# Binder variants against a Zoogloea DUF4136 domain-containing protein

Target sequence: MRLRLLHLSTFLAALLTCTGAMAEPPTLHWQVPLPAGQGWRIVDLREGKGVRHEEYIPRGQGVEDYRERILIQRFKAPDMSPETYLGHIATGLAGHCRGFTTSGLVAGVREGLPHATRSAYCGTFNGRDYGYVIAQKVFRDDDHLFVVEREWRVPGFFVDATGMASLNFGSSAEDEALKKDIRQAVRWLTEQVNPGGAAPMPGAAPAAVPTAPEPTLQRARRKP

Starting binder: MDDDADIYFIRIRRFRDGGKLKKMYIYIAKDDDDDGDVIVYVYVVIRDDDDEIIYRYPLNKKKK

Structure prediction before any mutation:
Amino acid sequence: MRLRLLHLSTFLAALLTCTGAMAEPPTLHWQVPLPAGQGWRIVDLREGKGVRHEEYIPRGQGVEDYRERILIQRFKAPDMSPETYLGHIATGLAGHCRGFTTSGLVAGVREGLPHATRSAYCGTFNGRDYGYVIAQKVFRDDDHLFVVEREWRVPGFFVDATGMASLNFGSSAEDEALKKDIRQAVRWLTEQVNPGGAAPMPGAAPAAVPTAPEPTLQRARRKP
Amino acid sequence: MDDDADIYFIRIRRFRDGGKLKKMYIYIAKDDDDDGDVIVYVYVVIRDDDDEIIYRYPLNKKKK
């Protein structure tokens, strides 16, 4: 059985013909209110095989050259803690980053549901001239992980041997704006992203996204 | 769910490389090793319309 592996499954979402309209707690249908102000639009939506995946970018940005992204996911994951999930994702990303580190992990329980929050820093992604900053929150219930992340594609940055990321992009105004955005995203994750949150925004069908040129990102000019 | 269902499809990134649009997927799966122990792997798949490269990173190898 276990030798048959492992990566193909029939997820029967057992739509039990539950006897009537007993109210289930909304923790089975958690919802993420998108932040105001940037015209967040869906660019990928998939559901099936025990996974739901939603990807959003701001209006005016493209899937190939976005500067910001929100990812919202639900997985069947009966045995994985939020902390373990975040560690696994970091392992996968770190293998494709020059310079990688994470913030301290903040974990807790809210309304009986374990959760964890952390940021990840990829100095240079996969040989490109840019990196990523990613803020993440994960909950679980009995059977699922629920993941929300907010991600920035930024000019390449240095991560030293102690794991300190130097977010210096050539302008202190840009550096401070990014840091402000990260703080606001952490606040949004903390305050707005909870089990049974606000209803999802009504579905924008994904717009066709024009192919845009590679982003013109300014790298820090400081020599390492 | 049985162990065949332990695939967690987790992340997609889109990027250009050599004029091609590529997608990176990260997912987690359990598999048996030579001793029958369960090993958790992180898989990273990078693909475009023509090619697919799969990277596999072992995580927790449970002893005996």

All structures and binding changes here are computed predictions, unconfirmed by measurement.

## p.Arg13Met

Problem: Binder Arg13 touches target Phe125 and Tyr132 and forms salt bridges with Glu149 and Glu151, but lies near positively charged Arg69. Classify the variant as predicted to enhance, reduce or preserve affinity.

Solution: Strongly affinity-enhancing, by prediction; it becomes the current lead. The binder shifts, and Met13 touches target Leu93, Phe125 and Tyr132. Shedding repulsion while adding hydrophobic contact probably outweighs the lost salt bridges.

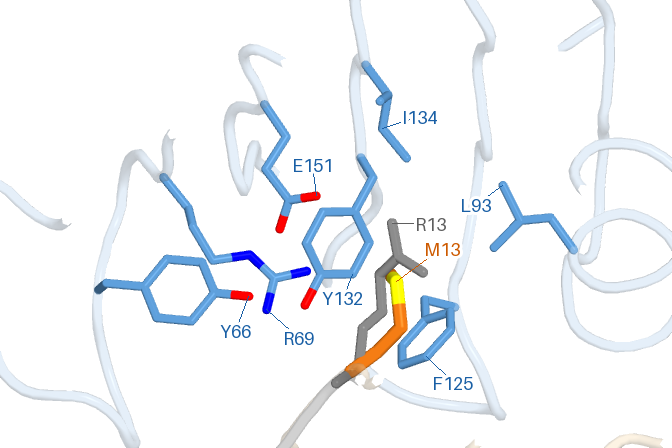
Binder p.Arg13Met (old side chain gray, new orange) with target residues in blue, including Arg69, Leu93, Phe125 and Tyr132. Only one of the repeated predictions is pictured each time, with dashes for its possible hydrogen bonds; the discussion ignores those that don't recur across predictions.

## p.Phe9Val, p.Ile10Lys, p.Phe15Tyr, p.Val44Ile

Problem: Binder Phe9 grazes target Val51, His53 and Phe75; Ile10 touches Phe75, Tyr85 and Ile89; Phe15 meets Phe125, Asn126 and Arg128; Val44 meets Gly92 and His96. What do these replacements do to predicted affinity?

Solution: They lower it. The binder shifts, its Val9 touching target Phe75 and Tyr85. Lys10 trades hydrophobic contacts for a salt bridge with target Glu214, near repelling Arg46. That trade may hurt, though no replacement is isolated.

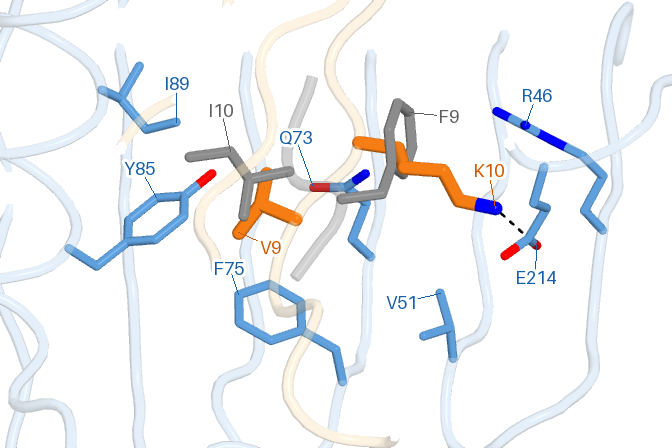
Binder p.Ile10Lys and p.Phe9Val with target Arg46, Phe75, Tyr85 and Glu214.

## p.Phe15Met, p.Tyr43Glu, p.Arg47Glu, p.Tyr57Phe

Problem: Binder Phe15 rests against target Phe125, Asn126 and Arg128, and Tyr57 hydrogen-bonds to target His96. Binder Tyr43 and Arg47 lack steady contacts. Is this variant predicted to bind less well than the current lead?

Solution: Yes, much less well, with no reliable binding arrangement. Losing binder Phe15's ring or Tyr57's hydroxyl could contribute, as could the added negative charge.

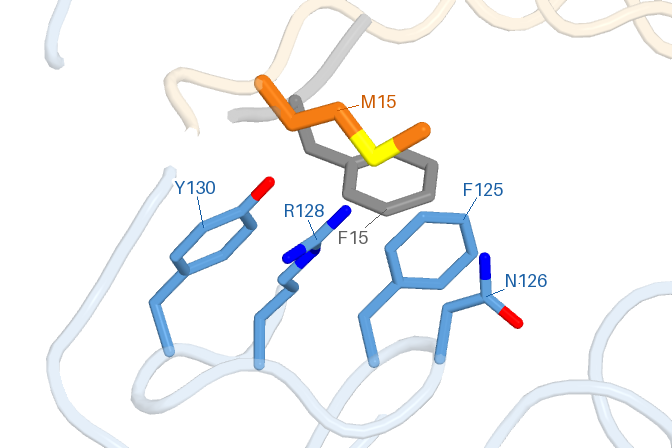
Binder p.Phe15Met with target Phe125, Asn126 and Arg128.

## p.Asp4Gln, p.Arg14Lys, p.Asp31Ser, p.Tyr57Phe

Problem: Binder Arg14 forms salt bridges with target Asp44 and Glu55, and Tyr57 bonds to target His96. Binder Asp4 and Asp31 have no regular partners. Is this combination harmful or helpful?

Solution: Very harmful, the prediction suggests, and the binder's placement is uncertain. Lysine keeps arginine's charge but offers fewer hydrogen bonds. Binder p.Tyr57Phe appears in a second large setback, making it suspect without proving it responsible.

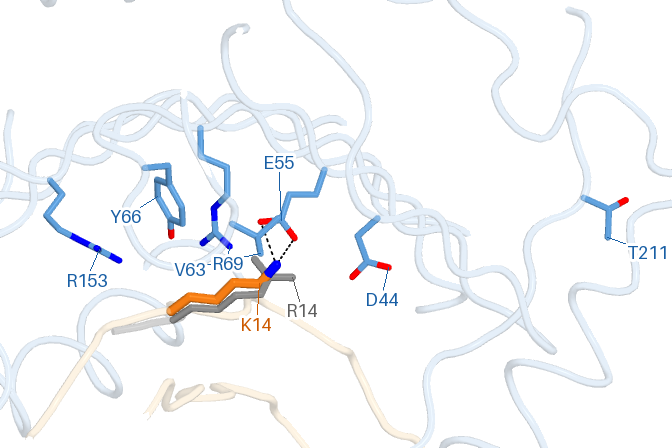
Binder p.Arg14Lys with target Asp44, Glu55 and Arg69.

## p.Arg16Asp, p.Asp17Gly, p.Tyr27Lys, p.Arg47Leu

Problem: Binder Arg16 pairs with target Glu64, and binder Asp17 with target Arg128. Binder Tyr27 and Arg47 make no lasting contact. Is this a predicted upgrade over the current lead?

Solution: No, it's a steep downgrade, without a dependable docked structure. The replacements remove both charge pairs and may set binder Asp16 against acidic target Glu64, a plausible explanation.

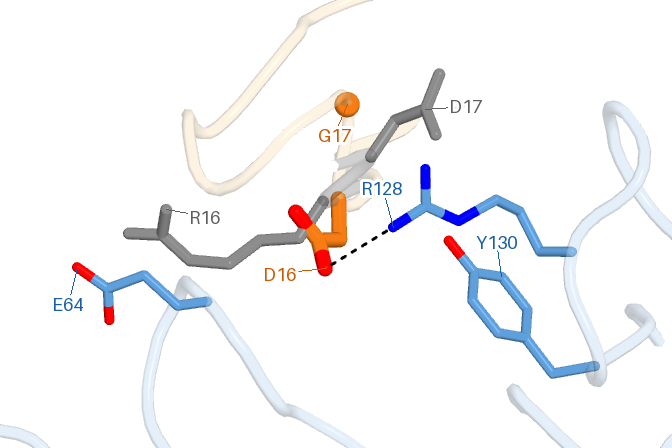
Binder p.Arg16Asp and p.Asp17Gly with target Glu64 and Arg128.

## p.Arg11Asn

Problem: Binder Arg11 touches target Leu71 and Ile89 and forms a salt bridge with Glu149. Could you please say whether this replacement is predicted to favour binding?

Solution: No, it's unfavourable. The binder shifts, and Asn11 hydrogen-bonds to target Arg69 and Glu149 but loses both hydrophobic contacts. Asparagine is probably too short to serve polar and nonpolar neighbours together.

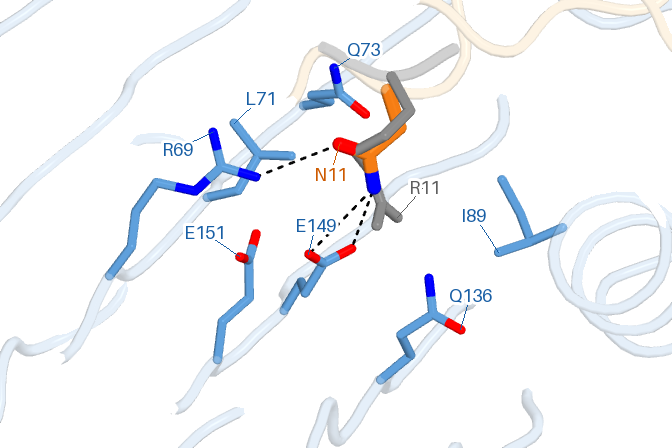
Binder p.Arg11Asn with target Arg69, Leu71, Ile89 and Glu149.

## p.Arg11Phe

Problem: The current lead retains Arg11, against target Leu71, Ile89 and Glu149. Classify this variant's predicted effect on affinity.

Solution: Affinity-reducing. The binder shifts, and Phe11 touches target Ile89, Ile134 and Glu149. The ring supplies hydrophobic bulk but cannot hydrogen-bond to the glutamate, suggesting that bulk alone is insufficient.

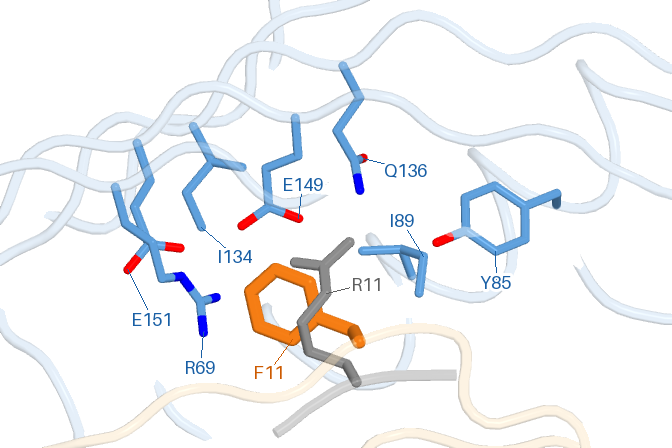
Binder p.Arg11Phe with target Ile89, Ile134 and Glu149.

## p.Arg11Asp, p.Tyr27Phe, p.Arg56Met, p.Leu59Phe

Problem: Binder Arg11 pairs with target Glu149, and Leu59 touches target His88 and Thr91. Binder Tyr27 and Arg56 lack steady partners. What happens to predicted affinity?

Solution: It falls sharply, and no convincing complex emerges. Binder Asp11 would bring a short, negative side chain toward target Glu149, a likely mismatch, although the other replacements may contribute.

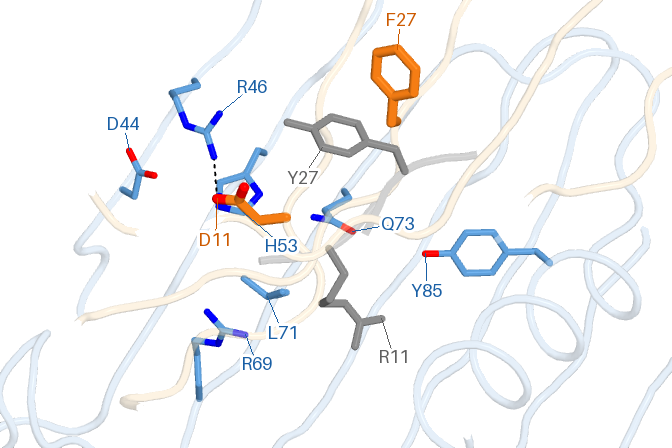
Binder p.Arg11Asp and p.Tyr27Phe with target Arg69, Leu71 and Tyr85.

## p.Tyr25Lys, p.Ile28Leu, p.Tyr43Gly, p.Ile46Met

Problem: Binder Ile28 touches target Met80 and His88, and Ile46 brushes His96 and Asn126. Neither binder tyrosine holds a consistent contact. Is binding predicted to be weaker than the current lead's?

Solution: Yes, far weaker, with the arrangement unresolved. The contacts explain little. All four positions lie in binder strands, and glycine especially could destabilize the sheet.

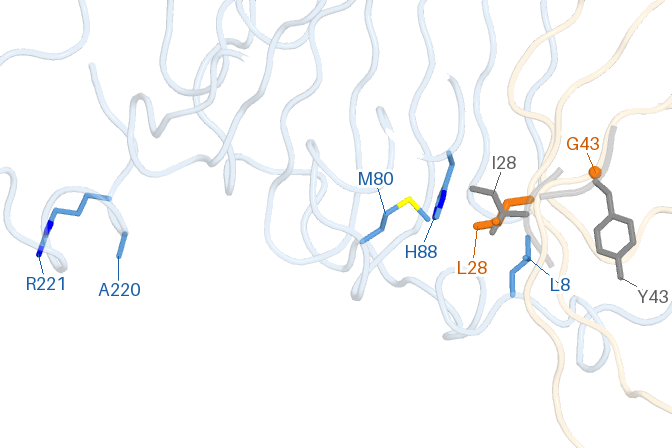
Binder p.Ile28Leu and p.Tyr43Gly with target Met80, His88, Ala220 and Arg221.

## p.Met24Arg

Problem: Binder Met24 lies against target His96 and Phe125. Is arginine harmful or helpful here?

Solution: Severely harmful in the prediction, which cannot place the binder reliably. Flexible, nonpolar methionine suits these rings, whereas arginine probably buries a charge without a partner.

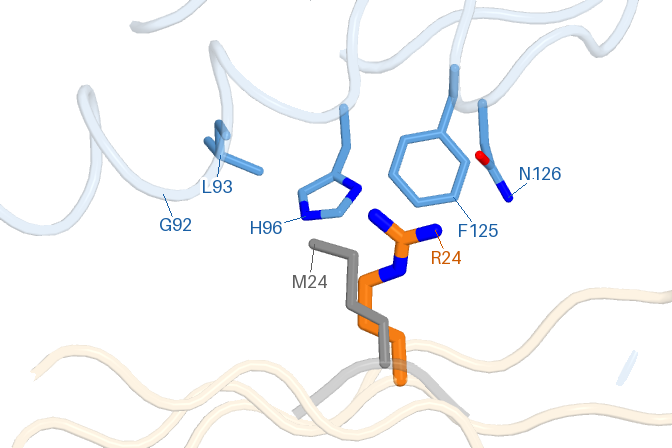
Binder p.Met24Arg with target Leu93, His96 and Phe125.

## p.Ile10Pro, p.Ile12Arg, p.Ala29Val, p.Ile54Val

Problem: Binder Ile10 touches target Phe75, Tyr85 and Ile89, its backbone bonding to Gln73. Binder Ile12's backbone bonds to target Arg69; binder Ala29 and Ile54 lack stable contacts. Is this a predicted upgrade?

Solution: Yes, and all four replacements enter the current lead. Binder Arg12 keeps the backbone bond and forms salt bridges with target Asp44, Glu55 and Glu214, despite nearby Arg46, while binder Arg14 loses Asp44. Binder Pro10 and Val29 only skim the target. Matching the acidic cluster is the likeliest benefit, though it is not tested alone.

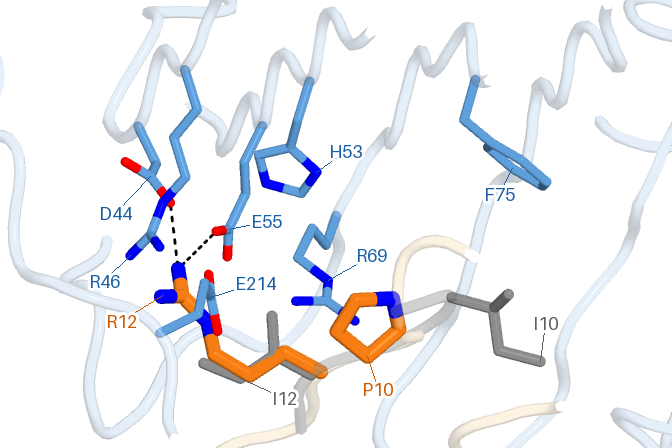
Binder p.Ile12Arg and p.Ile10Pro with target Asp44, Glu55, Phe75 and Glu214.

## p.Asp34Glu

Problem: Binder Asp34, in a loop, only grazes target Lys223. Would you mind saying whether glutamate is predicted to be favourable?

Solution: It's neutral, and the current lead stays. Binder Glu34 makes no persistent contact. Keeping the same charge at the interface's edge probably changes little.

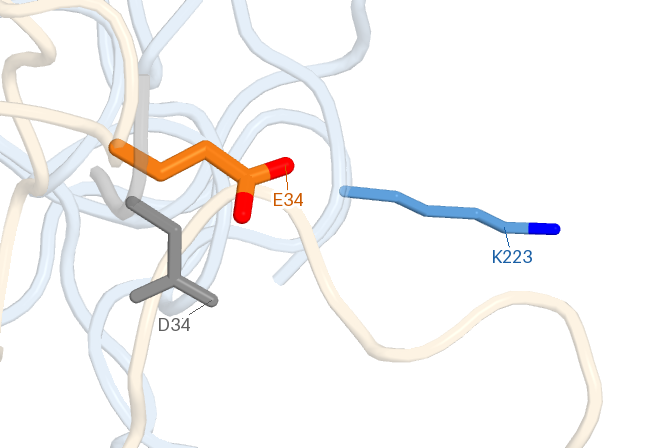
Binder p.Asp34Glu with target Lys223.

## p.Asp6Lys, p.Arg11Tyr, p.Ile53Lys, p.Leu59Val

Problem: Binder Arg11 now touches target Leu71 and Ile89 and pairs with Glu149 and Glu151, close to Arg69. Binder Leu59 meets target His88 and Thr91; binder Asp6 and Ile53 have no steady partners. Classify the predicted affinity change.

Solution: Affinity-enhancing; all four replacements join the current lead. Binder Tyr11 keeps the hydrophobic contacts and hydrogen-bonds to target Glu149 without repelling Arg69. Binder Val59 retains target His88, and Lys6 brushes target Asp79. Tyrosine plausibly combines what asparagine and phenylalanine offer separately, but its contribution is not isolated.

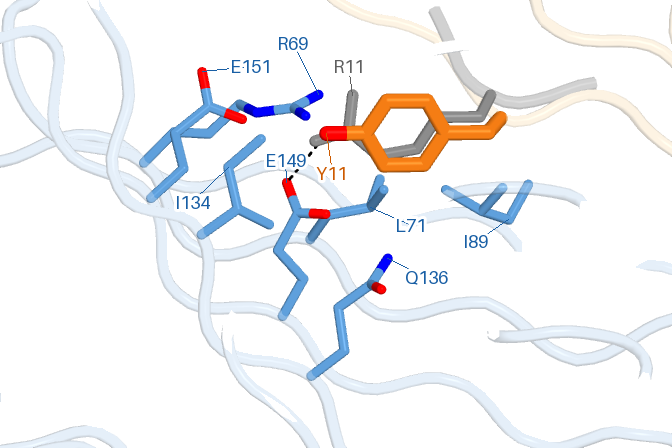
Binder p.Arg11Tyr with target Arg69, Leu71, Ile89 and Glu149.

## p.Phe9Leu, p.Met13Lys, p.Arg16His, p.Tyr27Leu

Problem: Binder Phe9 touches target Val51, His53, Gln73 and Phe75; Met13 touches Tyr132; Arg16 pairs with Glu64; Tyr27 meets Leu217. What do these replacements do to predicted affinity?

Solution: They lower it greatly. Binder Lys13 pairs with target Glu151 but restores positive charge near Arg69, probably repeating the starting binder's drawback. Binder His16 lacks the salt bridge, Leu27 loses its contact, and Leu9 touches only target Phe75 and Tyr85, so the cost may be shared.

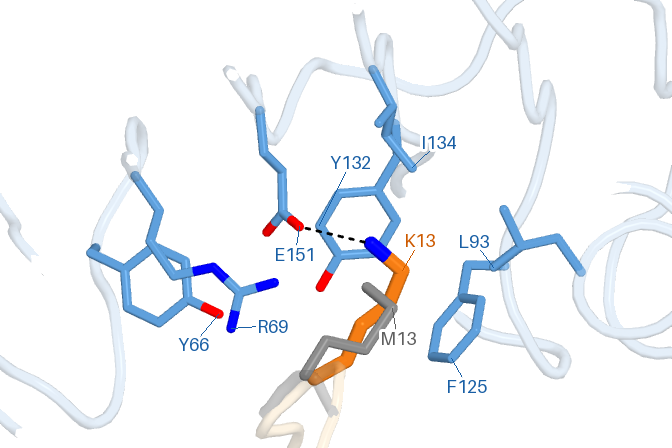
Binder p.Met13Lys with target Arg69, Tyr132 and Glu151.

## p.Asp17Trp, p.Val42Leu, p.Arg47Ala, p.Val59Thr

Problem: Binder Asp17 pairs with target Arg128; Val42 touches His88 and Thr91; Arg47 meets Pro215; Val59 meets His88. Is this variant predicted to bind less well than the current lead?

Solution: Yes, much less well, and it is dropped. Binder Trp17 touches target Arg128 without a salt bridge. Binder Leu42 keeps its contacts, Ala47 loses its own, and Thr59 scarcely reaches target His88. These losses may add up.

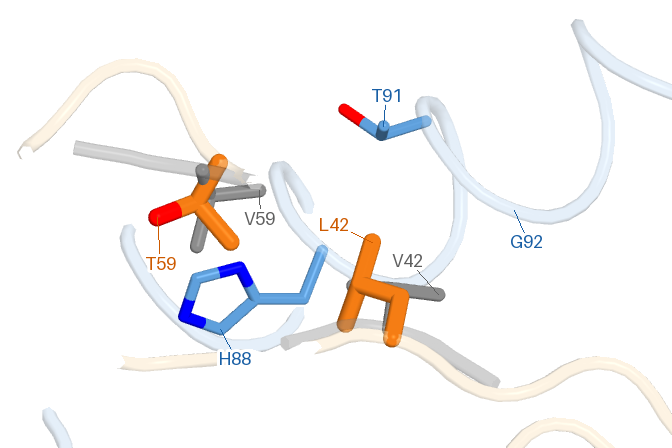
Binder p.Val42Leu and p.Val59Thr with target His88 and Thr91.

## The resulting binder and the target's preferences

The best design overall carries p.Asp6Lys, p.Ile10Pro, p.Arg11Tyr, p.Ile12Arg, p.Arg13Met, p.Ala29Val, p.Ile53Lys, p.Ile54Val and p.Leu59Val. It is predicted to bind far better than the start, with a confidently modelled interface.

Final binder: MDDDAKIYFPYRMRFRDGGKLKKMYIYIVKDDDDDGDVIVYVYVVIRDDDDEKVYRYPVNKKKK

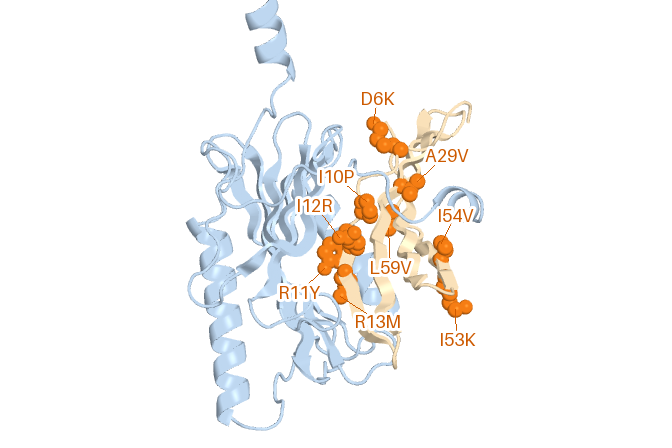
The final complex, with the target pale blue, the binder pale orange and side chains differing from the start as orange spheres.

The predictions favour a binder whose first strand matches a mixed surface. Position 13 does best with uncharged, hydrophobic methionine near target Tyr132. Position 11 appears to need both nonpolar bulk for target Leu71 and Ile89 and a hydrogen-bond donor for Glu149, as tyrosine provides.

They also favour arginines at binder positions 12 and 14 for target Asp44 and Glu55, arginine at 16 for Glu64, and aspartate at 17 for Arg128. Binder Phe15 and Met24 cover target Phe125, while binder Ile26, Ile28, Val42 and Val44 lie along the target helix spanning Tyr85 to His96, and binder Tyr57 hydrogen-bonds to His96. Support for these choices, Met24 aside, comes from contacts and combined replacements.

The predictions argue against positive charge at binder position 13, arginine at 24, and asparagine or phenylalanine at 11. Less directly, they discourage aspartate at 11, breaking the charge pairs at 16 and 17, and removing binder Tyr57's hydroxyl.